# Designing a minibinder against a bacterial DUF2442 domain protein

Target, a bacterial DUF2442 domain-containing protein (possibly one domain of it): MEIDVGDIRPVSVAFTADELVVTLADGRKIATPLGWYPRLRDASVAARAHFELMPMGIHWPELDEDLGIAGMLRGRPAA

Starting binder, 70 residues: PSRLVHLLIHNLRMALPDFEGTPEERGTVEAIDRVAREGDAERATRMIRELAAGSPRAAEHFAILLRALQ

Co-folded model of the target and the binder:
Amino acid sequence: MEIDVGDIRPVSVAFTADELVVTLADGRKIATPLGWYPRLRDASVAARAHFELMPMGIHWPELDEDLGIAGMLRGRPAA
Amino acid sequence: PSRLVHLLIHNLRMALPDFEGTPEERGTVEAIDRVAREGDAERATRMIRELAAGSPRAAEHFAILLRALQ
């Protein structure tokens, strides 16, 4: 089993019309469909913009939504 | 909740679904989550450090969080 040795800490978050795009400290970008995250998809612009970058992922306090980077790298919807 | 409690709760929720630990190891992470939610950040921190000391898989999976807890 191959282990991901890159620096997977998130450093920025962006939204397109239909995707969430996360940039990692090692330079990789992850684009994930917003349809996988209904609370984010249906949220106001202000609620989406109110996020906390954390060592293991991203937290949106107004939405009580946590996205883990390891899960995004594996192609899983948020838990 | 304190900043440390906040860090523990959310990062454990972010990391646990993809932790390929034994049932015992996964149960330990769930116990750490409960301790953190009760507000005992010092005990929760000791528990995750002990898990990592006894589990190379846990040490690797939670490495970034463990560094942040220093």

The site on the target centers on M54, P55 and M56 and the strand residues beside them. It is flanked by acidic E52, D64 and D66, by A70, G71, R74 and R76, and by an N-terminal loop running from I3 to R9. The binder meets it mainly with helices 1 and 4. All structures and binding outcomes here come from computation, and none has been measured.

Each design is compared with the template, the best sequence so far. Replacements always refer to the binder.

Design 1. R57F+L65I+A68S ranks far worse than the starting sequence. All three sit in helix 4, where L65 rests against target M56, A68 rests against target P55, and R57 has no steady partner. No reliable pose emerges for the variant. Reshaping L65 and making A68 polar may spoil a nonpolar fit, but the replacements cannot be judged separately.

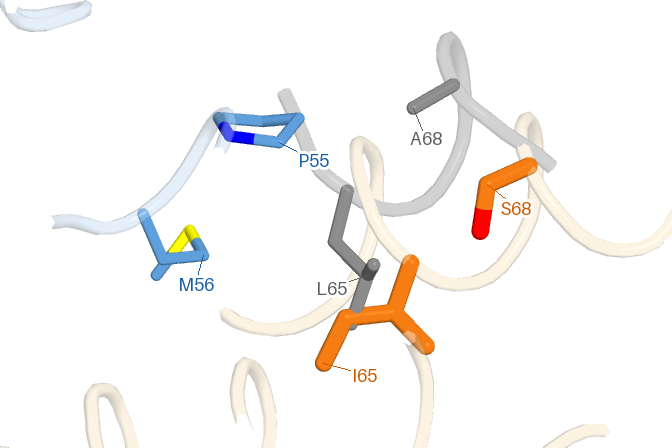
L65I and A68S beside target P55 and M56, with old side chains gray, new ones orange and target residues blue. Only one of the repeated predictions is pictured each time, with dashes for its possible hydrogen bonds; the text follows the consensus of the predictions, so the two can differ.

Design 2. E42R is favored by the calculation and becomes the template. Neither side chain at this helix 3 position holds a contact with the target. Elsewhere, binder R13 gains a hydrogen bond to the backbone of target D64 but approaches the like-charged target R39, and binder D18 loses its salt bridge to target R74. These shifts do not clearly explain the gain.

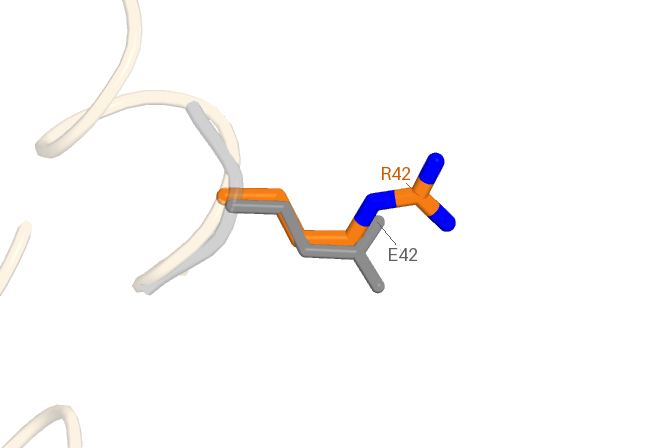
E42R, with no target residue near enough to be drawn.

Design 3. The calculation strongly disfavors R13F+E20N+E60A. In the template, R13 of helix 1 forms salt bridges with target D64 and D66, loop residue E20 pairs with target R74, and E60 only grazes the target's N-terminus. The variant cannot be placed with confidence. Losing complementary charges is a plausible cause, though no single replacement is isolated.

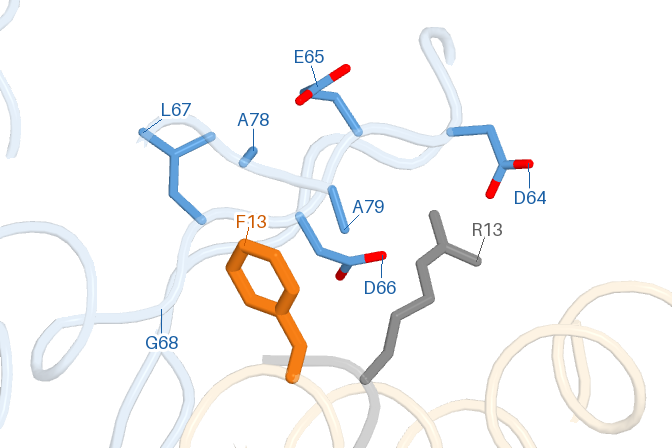
R13F among target D64, E65, D66, L67 and G68.

Design 4. D18Y+F62S+I64A ranks much worse, and its pose is uncertain. D18 in helix 1 lies against target A70 and R74, hydrogen-bonds to the backbone of target G71 and forms a salt bridge with target R76. In helix 4, I64 covers target I8, R9 and P55, while F62 brushes target M56. The variant gives up both a charge and nonpolar bulk, and either could matter.

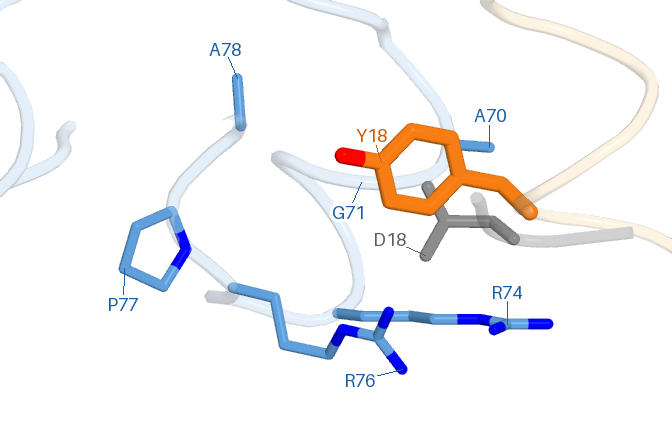
D18Y near target A70, G71, R74 and R76.

Design 5. D18Y alone is also strongly disfavored. The tyrosine lies against target A70, G71, R74 and A78 and makes hydrogen bonds involving the backbone, but the salt bridge to target R76 and the hydrogen bond to target G71 disappear. Binder I64 also leaves target I8. Broader packing apparently does not replace a small acid suited to this basic corner.

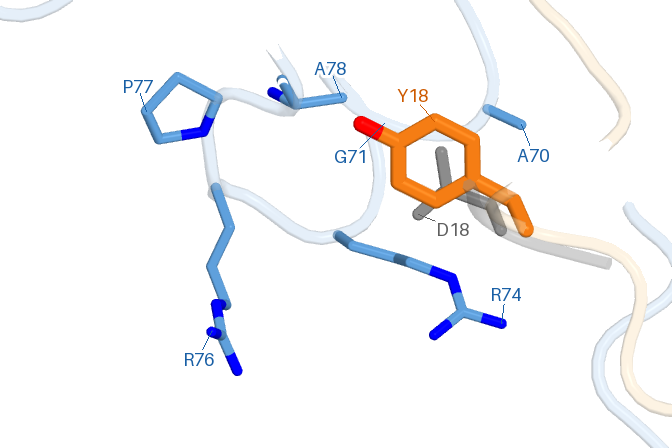
D18Y with target A70, G71, R74, R76 and A78.

Design 6. With L65G, the binder ranks far worse and has no dependable pose. Glycine removes the side chain that lay on target M56 and is also a poor helix former. The cost may therefore fall on the interface, on helix 4 itself, or on both.

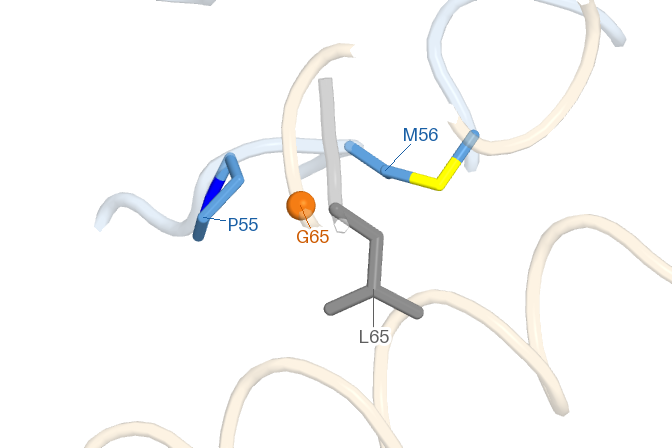
L65G overlaid on the template's pose, near target P55 and M56.

Design 7. D18N is disfavored by a wide margin. Asparagine is close to aspartate in size and can still form hydrogen bonds, but it cannot make the salt bridge to target R76, and no convincing pose results. Since both tyrosine and asparagine fare poorly here, the negative charge is probably what counts.

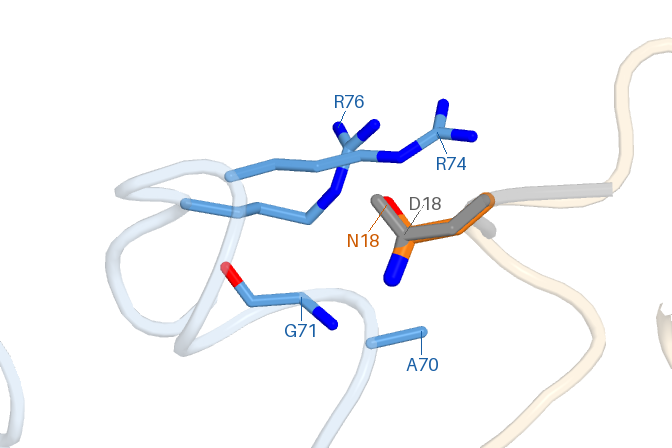
D18N overlaid on the template's pose, near target A70, G71, R74 and R76.

Design 8. H10I ranks far below the template. In helix 1, H10 fits against target M54, H59 and D66 and hydrogen-bonds to D66. Isoleucine offers no polar group to that acid, which may be why the model finds no trustworthy arrangement.

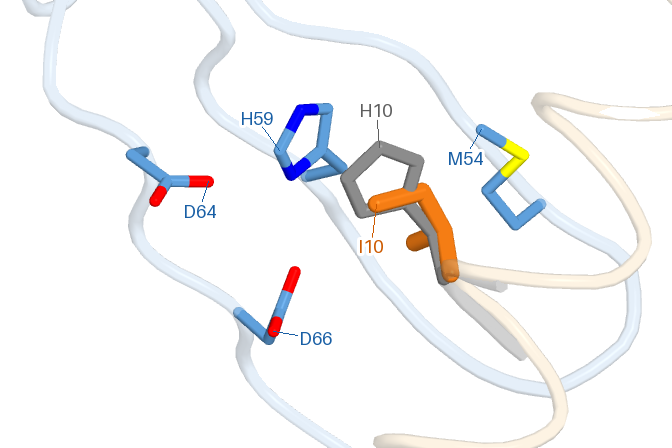
H10I near target M54, H59, D64 and D66.

Design 9. L7H ranks much worse. The helix 1 leucine sits on target P55, whereas histidine contacts target M54 instead. Binder H6 loses its packing on target M54, and binder R13 loses its hydrogen bond to the backbone of target D64, although binder I64 now reaches target M56. A polar ring seems a poor substitute for an aliphatic side chain against proline.

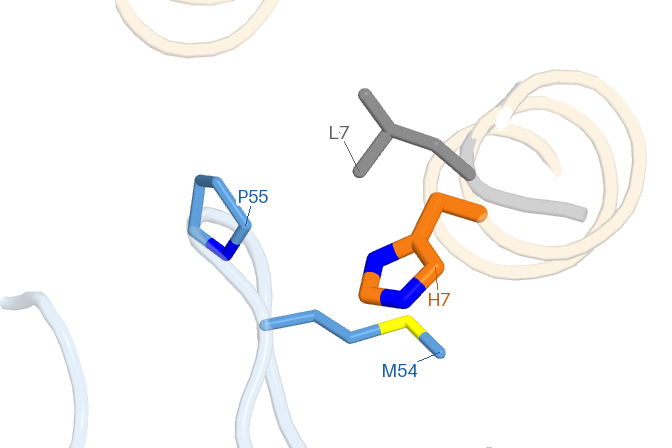
L7H beside target M54 and P55.

Design 10. H6N+E20R+H61E is heavily disfavored and yields no reliable pose. In the template, H6 hydrogen-bonds to target E52 and leans on target M54, E20 pairs with target R74, and H61 just reaches target M56. Arginine at position 20 would face a like charge, and glutamate at 61 a nonpolar surface, but their separate effects are unknown.

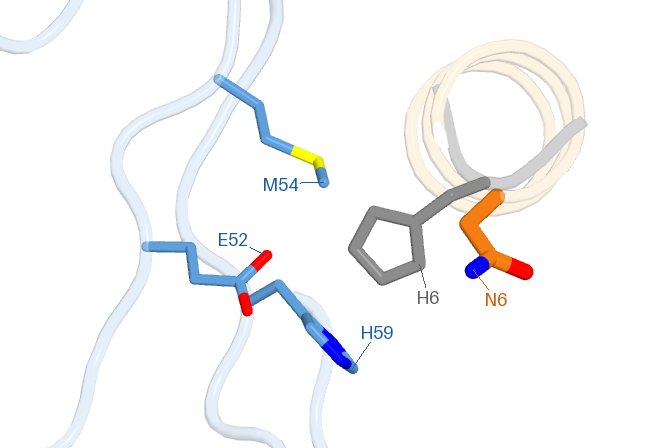
H6N overlaid on the template's pose, near target E52, M54 and H59.

Design 11. H61Y ranks better and is carried forward with E42R. Where the helix 4 histidine made only glancing contact with target M56, tyrosine packs against both M56 and target A70. Binder F62 also settles onto target M56. The larger ring probably helps by covering more of this nonpolar patch.

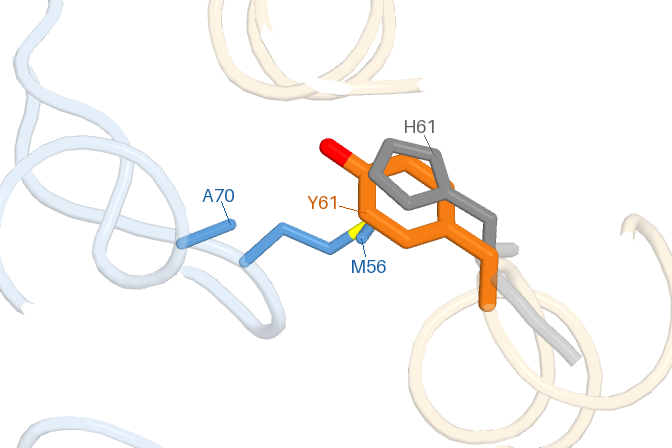
H61Y beside target M56 and A70.

Design 12. The calculation strongly disfavors L7F. Phenylalanine keeps the position nonpolar, yet the contact with target P55 gives way to an uncertain pose. Taken with L7H, this suggests that the site needs the shape of leucine and accommodates flat rings poorly.

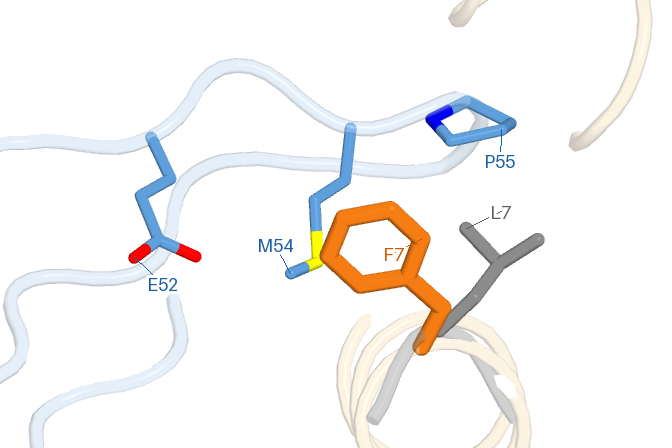
L7F overlaid on the template's pose, near target E52, M54 and P55.

Design 13. M14K+D18Q+Y61W ranks far worse, with no credible placement. M14 lies at the heart of the interface, against target M54, M56 through H59, D66 and G68, so lysine would put a charge into a closely packed spot. D18Q removes the charge facing target R76, and Y61W enlarges the ring on target M56 and A70. Any of these could contribute.

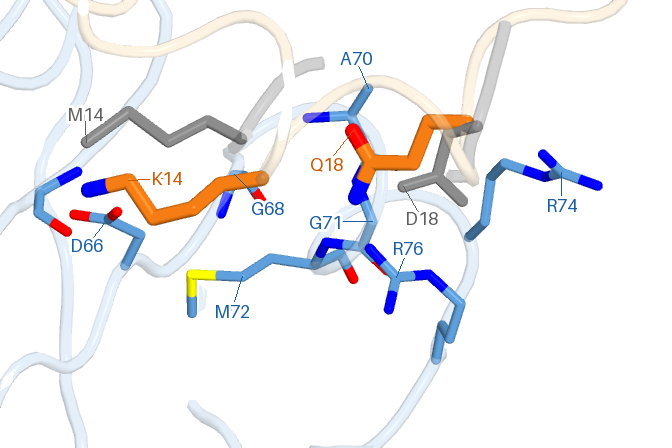
M14K and D18Q overlaid on the template's pose, near target I58, D66, G68, A70, G71, R74 and R76.

Design 14. N11D+F62Y+L65V is strongly disfavored. All three original residues touch target M56, and N11 also contacts target M54 and hydrogen-bonds to the M56 backbone. Aspartate lacks the amide that can donate such a bond, tyrosine adds a hydroxyl, and valine shortens the reach. With no dependable pose and no single variants, the cause remains open.

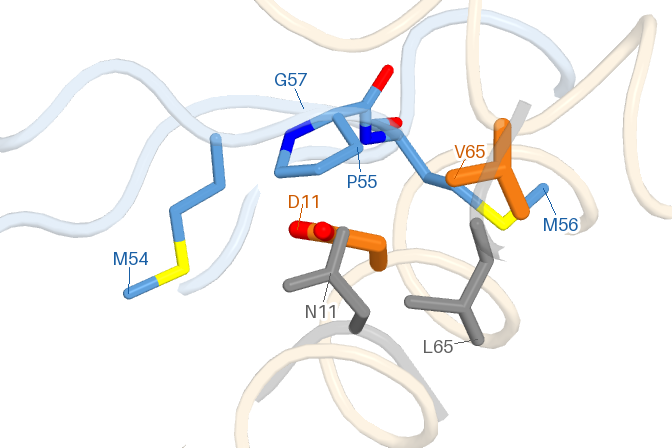
N11D and L65V overlaid on the template's pose, near target M54, P55, M56 and G57.

Design 15. On its own, H6N ranks much worse. The histidine's contacts with target E52 and M54 vanish, and asparagine finds no lasting partner. The pose shifts, with binder N11 leaving target M54 and binder R13 losing its hydrogen bond to the backbone of target D64. H6 thus appears to help hold helix 1 in position.

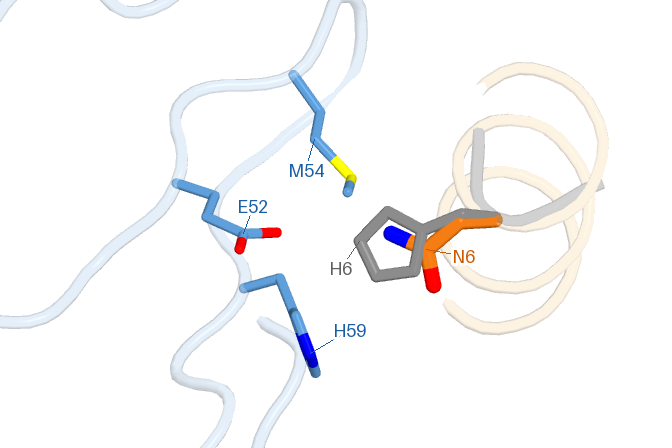
H6N near target E52, M54 and H59.

Design 16. P17K+A63R+I64N is favored by the calculation and becomes the template. P17 lay against target R76, while K17 hydrogen-bonds to R76 through its own backbone and also to the backbone of target D66. In helix 4, N64 gives up the isoleucine's contact with target R9, stays on target P55 and hydrogen-bonds to target D7. R63 skims target V5, G6 and D7, which A63 did not steadily reach. Binder E20 gains a salt bridge to target R76, while binder M14, A15 and D18 lose packing on target H59, M56 and R74, respectively. The added polar contacts may explain the gain, but the credit belongs to the set.

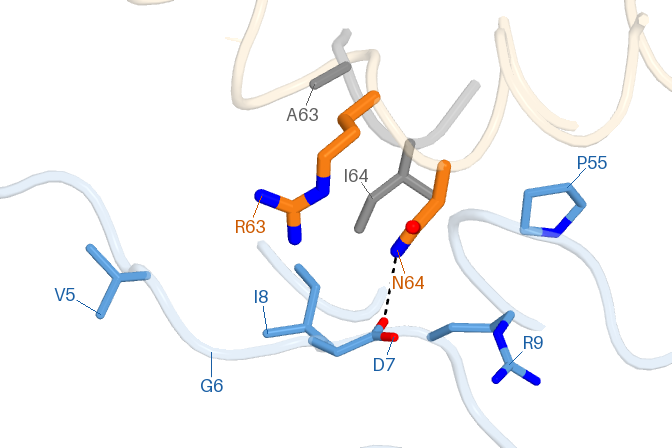
I64N and A63R beside target V5, G6, D7, I8, R9 and P55.

The best design overall carries P17K+E42R+H61Y+A63R+I64N. It ranks far better than the starting sequence, and its interface is predicted with confidence.

Final binder: PSRLVHLLIHNLRMALKDFEGTPEERGTVEAIDRVAREGDARRATRMIRELAAGSPRAAEYFRNLLRALQ

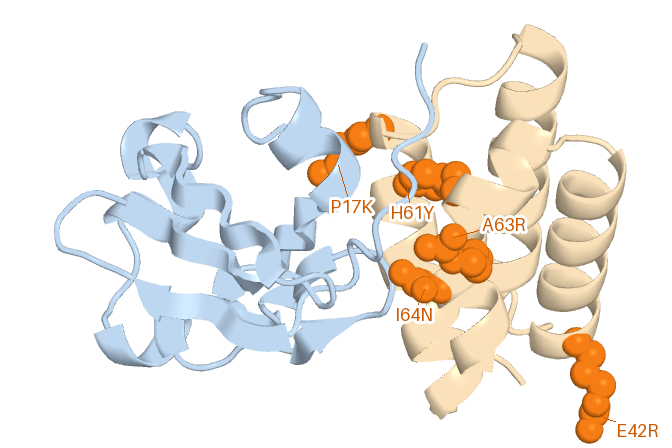
The final complex, with the target pale blue, the binder pale orange and side chains that differ from the start as orange spheres.

The predictions favor a binder that closely covers target M54, P55 and M56. Helix 1 supplies leucine at 7, asparagine at 11 and methionine at 14, while helix 4 supplies tyrosine at 61, phenylalanine at 62, leucine at 65 and alanine at 68. Single replacements support L7, Y61 and L65, and the case for the others rests on modelled contacts and combined changes.

Around this core, the predictions favor polar partners matched to the target. Binder H6 meets target E52, H10 meets target H59 and D66, and R13 pairs with target D64 and D66. Acids at binder positions 18 and 20 suit the basic corner: in the final model, D18 hydrogen-bonds to the backbone of target G71, and E20 pairs with target R74 and R76. Binder K17, R63 and N64 are favored as a group, and R42 for reasons that remain unclear. The changes to avoid are a ring at position 7, glycine at 65, asparagine at 6, isoleucine at 10 and loss of the negative charge at 18.